Q: The target is ribose-phosphate pyrophosphokinase 1 from Archaeoglobus fulgidus: MVILVGGTNGLMALKVAKISGLPLCYSHVDRYPDGEKYFRFASNIDGEDVVIFNSMHPNPDEIIFETLLIAETAYSNGARSVTCVFPYFAYARSLDTVKGEALPIKTVVKVLKAAGVKKIITVDFHLQENVFGVEHVDLTGMEKLAEYCLEEFSDSFTVLAPDEKAAFWAEKFAAKANCDVVALRKIRIDAENVIIDDLRTGVEGDVVIVDDIVSTGGTVCQAARIAKRAGARRVFVACTHAILARDAMMRILESGIEDIVSTDTILSPVSHVSVADVIASALS

The starting design is a 111-residue minibinder: SPEAIEELLQLIEKLIDRIEKLAEKIKGDPRELLMEIYELAEAIERLFQELWKLGNPDIAEEVMQLAEAIMDLLMEIFQLASQGSPEKLRDKIKRLAELIQTLADKLEQLS

Folding the sequences together gives this model.
């Protein structure tokens, strides 16, 4: 079994290789003058199980195509199997569509399978179910995030899920932290107005808002305002995948959120919690 | 390829210039400082992606150690800036420039 470090999040792939003791597979990646991607293995992978390591951020379409190219090239050079580790898997927003709307997760899964990918490993996959039609192992960073928050943020806090879907992640986190969970609800009044259903009993002390993904920061900033109005002393954010646009980070810091932490599924200045050991254990 | 190494050296020169200018922002607007540190993190991540594309086993282990040290230091810099601890920032920013210059020196040995 050999690890091929893809075009993104190479530092996590290197940590996984070090922890697992699995060898690295080397390659040459370039572009032709017209912009077409060039790929070649620099290591002998004949008879090997190849593990392709790629996070689907910030350029998911390029990373998906790169993964397809590597997988087919691996089999053409005698690879026995291809496993993909996608610490962050893009295009997993919803399975529900309206007429004429694309369902891109279906397209992505189809092309990965057609390239011969036999196993997919993810961390805190947003859809919470196997949509792949191949072996899928979904790992969690929530326990590691909970440990970090207890050590670095507060020794006592309430966990707040910013919506009902986030409750799934918040409950995993809270089980490790041995604390209470409160989930907010969004109630749509009309096309422009949403009331978030309450924190009925108030909140005293520290609060950690927990979700799998933080993108624009709007949801966590809104949850933080509600927690503060309900009596929270300090509000923190913990998430697995910090996508964070440049403006999102500043919005979060200006909203009265004391601090934010993520895992290293997406590298950033706040990705303090490594899940490399969790991934390494799943490859053994 | 010599062309890929030259492009990387140009990216590194721009990064070092941005890091040196970051030190000028320590006593300025805290929002501008944090935004610049975040943009620098994105540029450094992009540099590592380009470095890994070289696929050279002779430097791969050394590049990995430097990349880890650079990212750990960048996380410290961001944390210090967000907590309003500017007095340690100048030394950390200087160390970041030194680590990135070390990377440039190793790439030059290949050309």
């Amino acid at each position: 079994m050999v690890i091929l470090v893809g075009g993104t999040n190479g530092l996590m792939a290197l940590k996984v290789a070090k922890i697992s003791g699995l060898p690295l597979c080397y390659s040459h990646v370039d572009r032709y003058p017209d912009g077409e991607k060039y790929f070649r293995f620099a290591s002998n992978i004949d008879g090997e199980d190849v593990v392709i390591f790629n996070s689907m951020h910030p350029n998911p379409d390029e990373i998906i195509f790169e993964t397809l190219l590597i997988a087919e090239t691996a089999y053409s050079n005698g690879a026995r199997s291809v496993t993909c580790v996608f610490p962050y898997f893009a295009y997993a927003r919803s399975l529900d569509t309206v007429k004429g709307e694309a369902l891109p997760i279906k397209t992505v899964v189809k092309v990965l399978k057609a390239a011969g990918v036999k196993k997919i490993i993810t961390v805190d996959f947003h859809l919470q179910e196997n949509v792949f039609g191949v072996e899928h192992v979904d790992l969690t960073g929530m326990e590691k995030l909970a440990e970090y928050c207890l050590e670095e943020f507060s020794d006592s806090f309430t966990v707040l899920a910013p919506d009902e879907k986030a409750a799934f992640w918040a409950e995993k986190f809270a089980a490790k932290a041995n604390c209470d969970v409160v989930a907010l609800r969004k109630i749509r009044i009309d096309a422009e107005n949403v009331i978030i259903d309450d924190l009925r009993t108030g909140v005293e002390g520290d609060v950690v808002i927990v979700d799998d993904i933080v993108s624009t920061g709007g949801t966590v900033c809104q949850a933080a305002r509600i927690a503060k109005r309900a009596g929270a002393r300090r509000v923190f954010v913990a998430c697995t995948h910090a996508i964070l646009a440049r403006d999102a980070m500043m919005r979060i810091l200006e909203s009265g959120i004391e601090d934010i932490v993520s895992t290293d599924t997406i590298l950033s200045p706040v990705s303090h919690v490594s899940v490399a050991d969790v991934i390494a254990s799943a490859l053994s | 390829s010599p062309e890929a190494i030259e492009e990387l050296l140009q990216l590194i020169e721009k990064l070092i210039d941005r890091i040196e200018k970051l030190a000028e922002k320590i006593k300025g607007d805290p929002r501008e400082l944090l935004m610049e540190i975040y943009e620098l993190a994105e540029a450094i991540e992009r540099l590592f992606q380009e470095l890994w594309k070289l696929g050279n086993p002779d430097i791969a282990e050394e590049v990995m150690q430097l990349a880890e040290a650079i990212m750990d230091l960048l996380m410290e810099i961001f944390q210090l800036a967000s907590q309003g601890s500017p007095e340690k920032l100048r030394d950390k920013i200087k160390r970041l420039a030194e680590l990135i210059q070390t990377l440039a020196d190793k790439l030059e040995q290949l050309s």

Where do they meet?

A: The binder's second and third helices cover two target patches, one around Val5, Leu14 and Tyr26, the other around Met249, Met250 and Pro269. All structures and outcomes here are computed, not measured.

Q: For the first trial, does p.Gln49Thr in the binder's second helix increase binding, decrease it or leave it unchanged?

A: Predicted binding decreases sharply. Gln49 only grazes target Gly7 and Thr8, yet with threonine the binder cannot be placed reliably. Threonine's branching near the backbone may suit this helical position poorly.

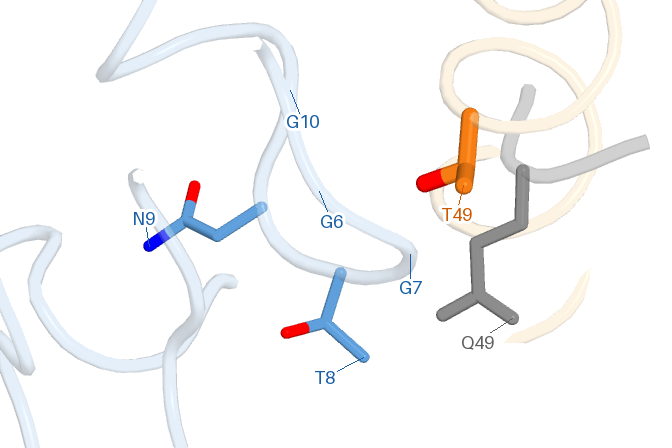
The p.Gln49Thr substitution beside target Gly6 to Gly10, with the old side chain gray, the new one orange and target residues blue. Each close-up shows one of several predicted models, with close polar atoms joined by dashes; some don't hold up in repeat predictions, and the text doesn't count them.

Q: Would p.Gln49Asp outcompete the starting design?

A: Yes, by a wide predicted margin, making it the best design so far. Aspartate settles against target Gly7 and Thr8 and hydrogen-bonds to the backbone of Asn9. A short carboxylate probably suits the backbone NH groups of this loop.

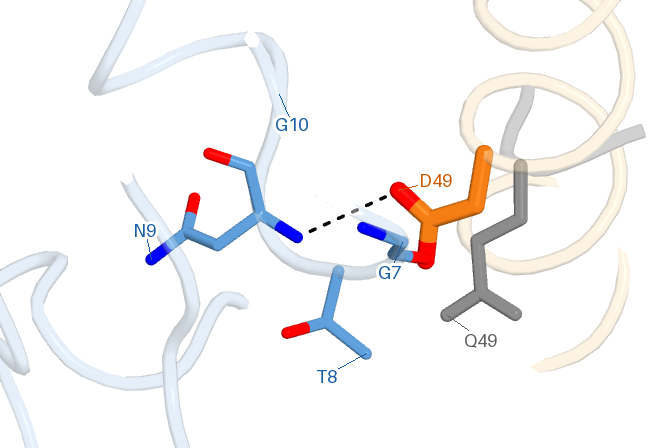
The p.Gln49Asp substitution beside target Gly7 to Gly10.

Q: In which direction do p.Asp49Leu and, in the third helix, p.Met64Phe push binding?

A: Steeply downward, in the prediction. Leu49 cannot keep the hydrogen bond to target Asn9, Phe64 reaches target Lys18 as well as Leu14, and the binder shifts. The lost bond is a plausible cause, but the substitutions are not separated.

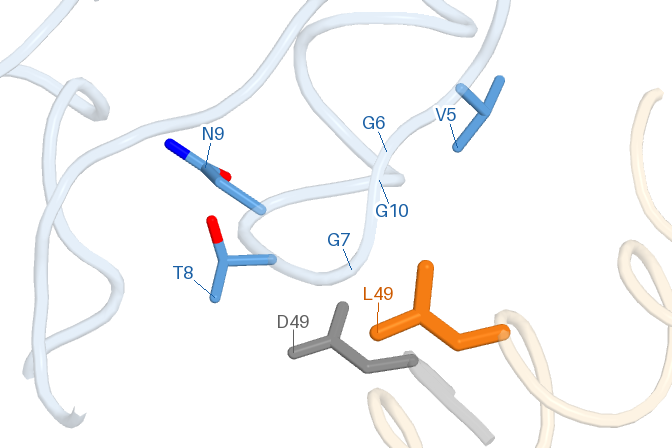
The p.Asp49Leu substitution beside target Val5 to Gly10.

Q: Were the second helix to carry p.Arg31Asn and p.Glu45Leu, how would the binder fare?

A: It is predicted to be on par with the best design so far, so neither is kept. Asn31 still touches target Met250 but gives up salt bridges to Asp247 and Glu254. Leu45 stays against target Leu267 without glutamate's hydrogen bond to the Ser268 backbone. Those polar links seem dispensable, unless the effects offset each other.

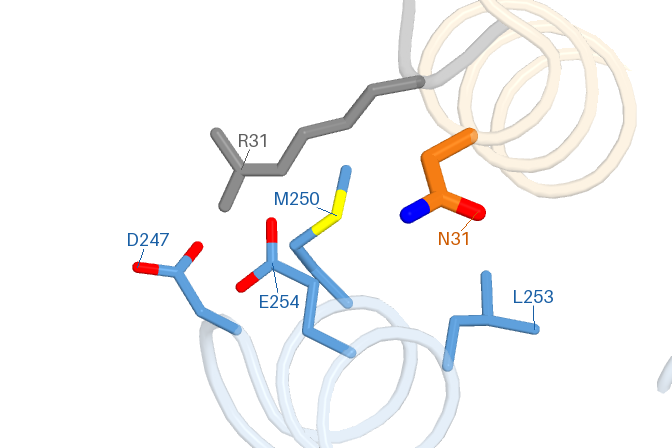
The p.Arg31Asn substitution with target Asp247, Met250, Leu253 and Glu254.

Q: How would binding shift with p.Gly55Lys?

A: It is expected to weaken greatly. Gly55, in the loop between the binder's second and third helices, forms a backbone-to-backbone hydrogen bond with target Ser27. With lysine, no dependable binding arrangement emerges. The turn may need a backbone shape that glycine adopts more easily.

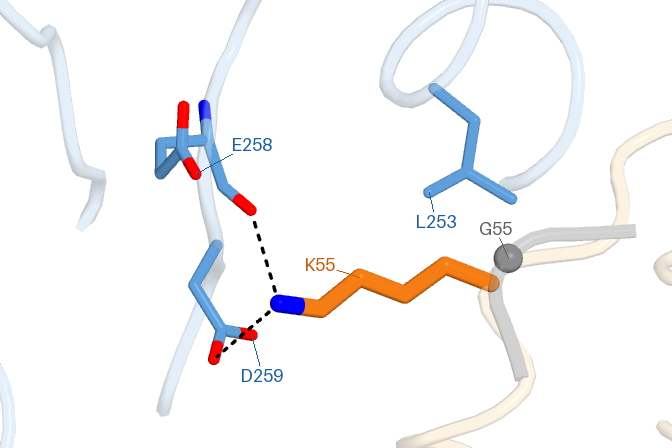
The p.Gly55Lys substitution, with the old binder overlaid on the new pose and target Leu253, Glu258 and Asp259 drawn.

Q: Would p.Arg31His with p.Met64Ile make a stronger or weaker binder?

A: Much weaker, as modelled. His31 replaces arginine's salt bridges with a hydrogen bond to target Glu254, and Ile64 remains on target Leu14. Elsewhere, binder Leu54 loses its backbone hydrogen bond to target His28. Since losing those salt bridges is tolerated in the Asn31 variant, isoleucine's shape is a suspect, though unproven.

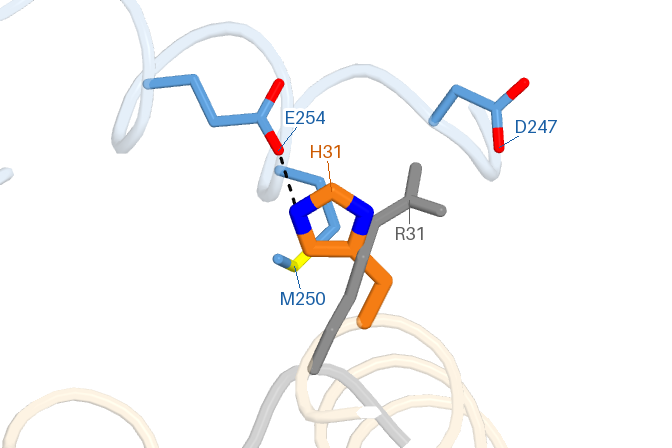
The p.Arg31His substitution with target Asp247, Met250 and Glu254.

Q: How would you classify the effect of p.Ala4Lys, in the first helix, plus p.Met64Leu?

A: Predicted binding increases, and both carry forward. Lys4 has no persistent target contact in this trial, and Leu64 rests on target Leu14 as methionine does. Binder Lys53 picks up target Gly7, while binder Ala60 leaves target Tyr26. These contacts do not clearly explain the gain.

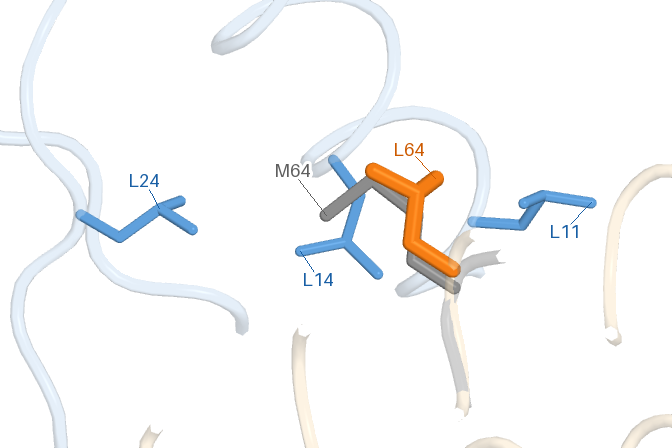
The p.Met64Leu substitution with target Leu11, Leu14 and Leu24.

Q: Would a variant with p.Glu45Tyr, p.Met75Glu and p.Ser82Arg outcompete the best design so far?

A: Yes, it is predicted to, and all three are kept. Tyr45 lies against target Leu267 and Ser268, hydrogen-bonding to the latter's backbone. In the third helix, Glu75 retains methionine's contacts with target Pro269 and His272, loses Ser271 and adds a hydrogen bond to His272. Unlike serine, the long Arg82 reaches the target, touching Leu253, bonding to the Glu258 backbone and forming a salt bridge with Asp259. Any of the three could contribute.

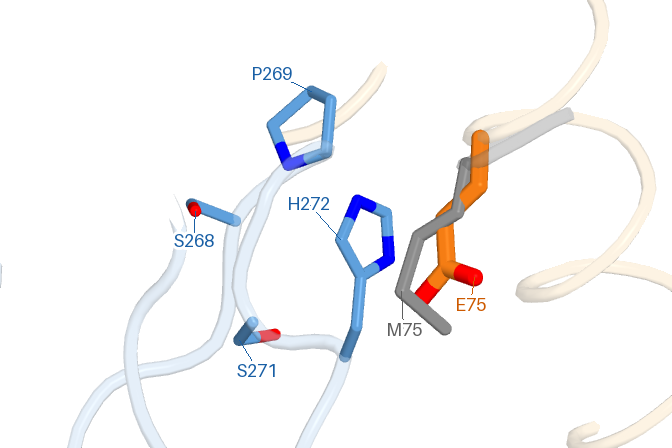
The p.Met75Glu substitution with target Ser268, Pro269, Ser271 and His272.

Q: Which way does p.Trp52Ile, in the second helix, push binding?

A: Predicted binding stays about level, so tryptophan remains. Both side chains contact target Val5, Gly10 and Leu14, suggesting that this hydrophobic patch does not require a large ring.

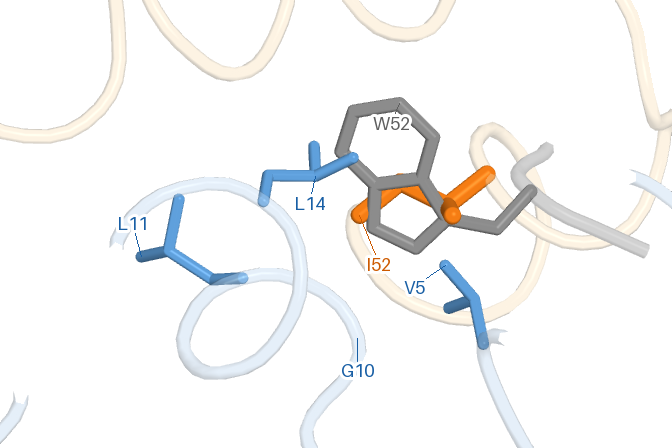
The p.Trp52Ile substitution with target Val5, Gly10, Leu11 and Leu14.

Q: Were the binder to carry p.Glu75Asn, how would it fare?

A: Worse than the best design so far, by prediction. Asparagine keeps a hydrogen bond to target His272 but loses touch with Pro269. It is shorter and uncharged, though this trial does not establish that either difference is responsible.

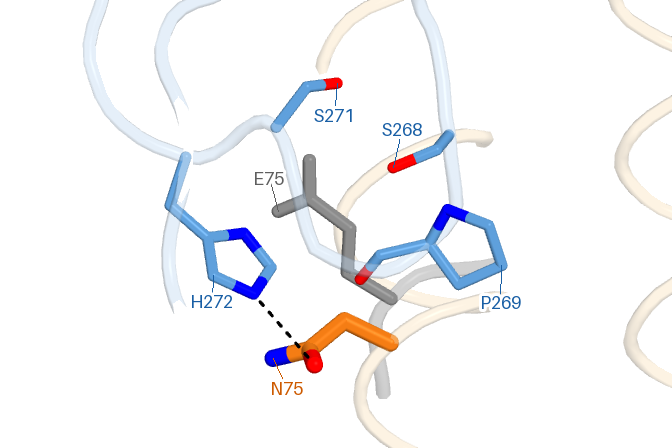
The p.Glu75Asn substitution with target Ser268, Pro269, Ser271 and His272.

Q: How would binding shift if the binder took on p.Trp52Leu?

A: It is expected to strengthen, and leucine is kept. It meets the same target residues as tryptophan and isoleucine: Val5, Gly10 and Leu14. The advantage may therefore lie in a closer fit or in leucine's greater preference for helices.

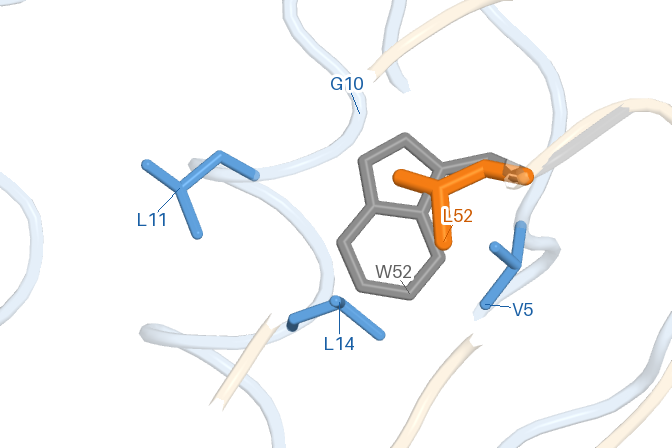
The p.Trp52Leu substitution with target Val5, Gly10, Leu11 and Leu14.

Q: With p.Glu75Thr, would you call the binder stronger or weaker?

A: Neither; computed binding is comparable, and glutamate stays. Threonine touches target His272 without the hydrogen bond or the Pro269 contact. It too is short and uncharged, so neither those properties nor the lost contact readily explain asparagine's result.

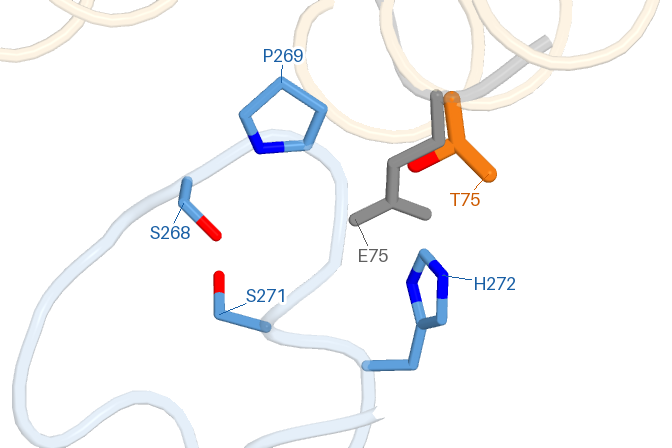
The p.Glu75Thr substitution with target Ser268, Pro269, Ser271 and His272.

Q: Is binding increased, decreased or unchanged by p.Leu52Phe with p.Pro57Phe?

A: Decreased, according to the prediction. Phe52 trades target Val5 for Leu11 while keeping Gly10 and Leu14. Early in the third helix, Pro57 sits against target Tyr26, which Phe57 only brushes. Either ring could be the poorer fit.

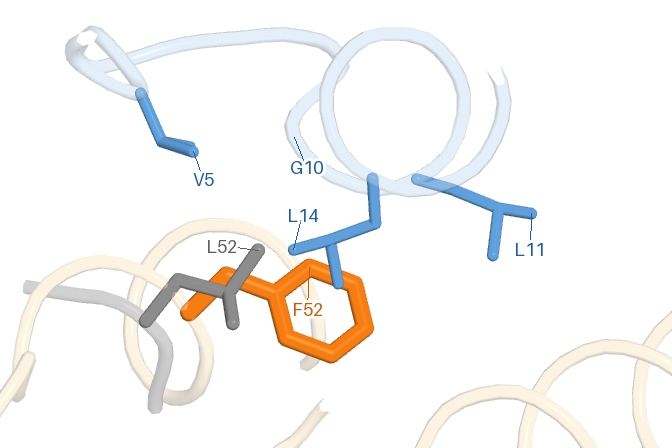
The p.Leu52Phe substitution with target Val5, Gly10, Leu11 and Leu14.

Q: Would p.Asp49Leu, p.Lys53Tyr and p.Gln79Asn together outcompete the best design so far?

A: No, the variant is predicted to lose heavily. Tyr53 preserves lysine's contacts and adds hydrogen bonds to target Glu66 and the Gly6 backbone. However, Leu49 forfeits the bonds to the target backbone at Asn9 and Gly10, and Asn79 loses a faint contact with target Asp259. Both variants containing Leu49 fare badly, which implicates it without isolating it.

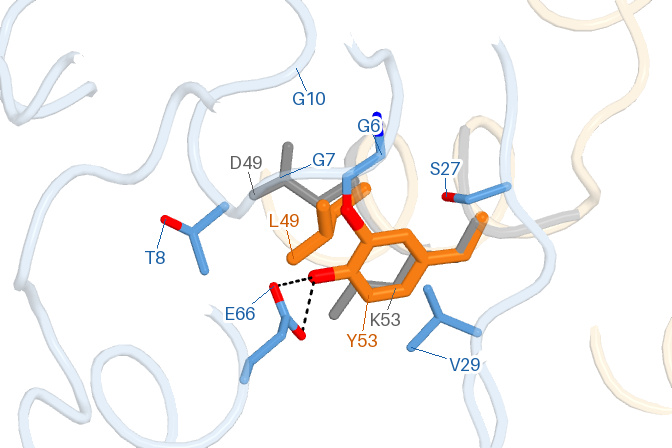
The p.Lys53Tyr and p.Asp49Leu substitutions with target residues including Gly6, Thr8, Gly10, Val29 and Glu66.

Q: Which design is best overall?

A: The one combining p.Ala4Lys, p.Glu45Tyr, p.Gln49Asp, p.Trp52Leu, p.Met64Leu, p.Met75Glu and p.Ser82Arg. Its predicted binding is far better than the start's, and its interface is modelled with confidence.

Its sequence is: SPEKIEELLQLIEKLIDRIEKLAEKIKGDPRELLMEIYELAEAIYRLFDELLKLGNPDIAEEVLQLAEAIMDLLEEIFQLARQGSPEKLRDKIKRLAELIQTLADKLEQLS

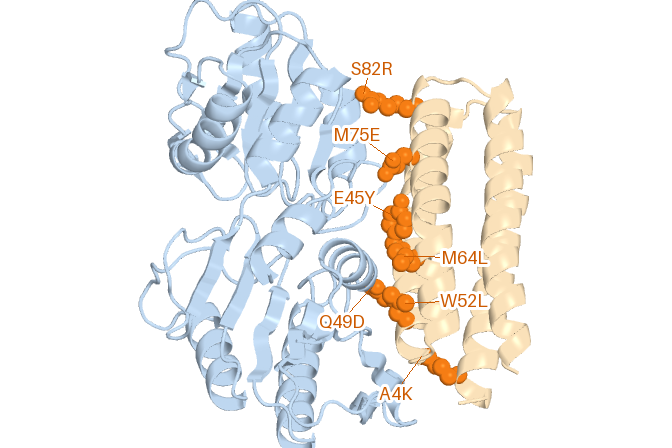
The final complex, with the target pale blue, the binder pale orange and side chains that differ from the start as orange spheres.

Q: What does this target want from a binder?

A: The predictions most clearly favor aspartate at binder position 49, bonding to the target backbone at Asn9 and Gly10, leucine at 52 against target Val5 and Leu14, and glycine at 55 beside target Ser27.

Other binder residues are favored only in groups. Leu64 on target Leu14 comes with Lys4, which pairs with target Asp30 in the final model. Aromatic Tyr45, acidic Glu75 and basic Arg82 together engage target Leu267, His272 and Asp259. Binder Tyr38 and Phe78 cover target Met249 and Pro269, but are never varied.

The predictions disfavor threonine at binder position 49, lysine at 55 and asparagine at 75. With less certainty, since they appear only in combinations, they also argue against leucine at 49, histidine at 31, phenylalanine at 52 or 57, and isoleucine or phenylalanine at 64.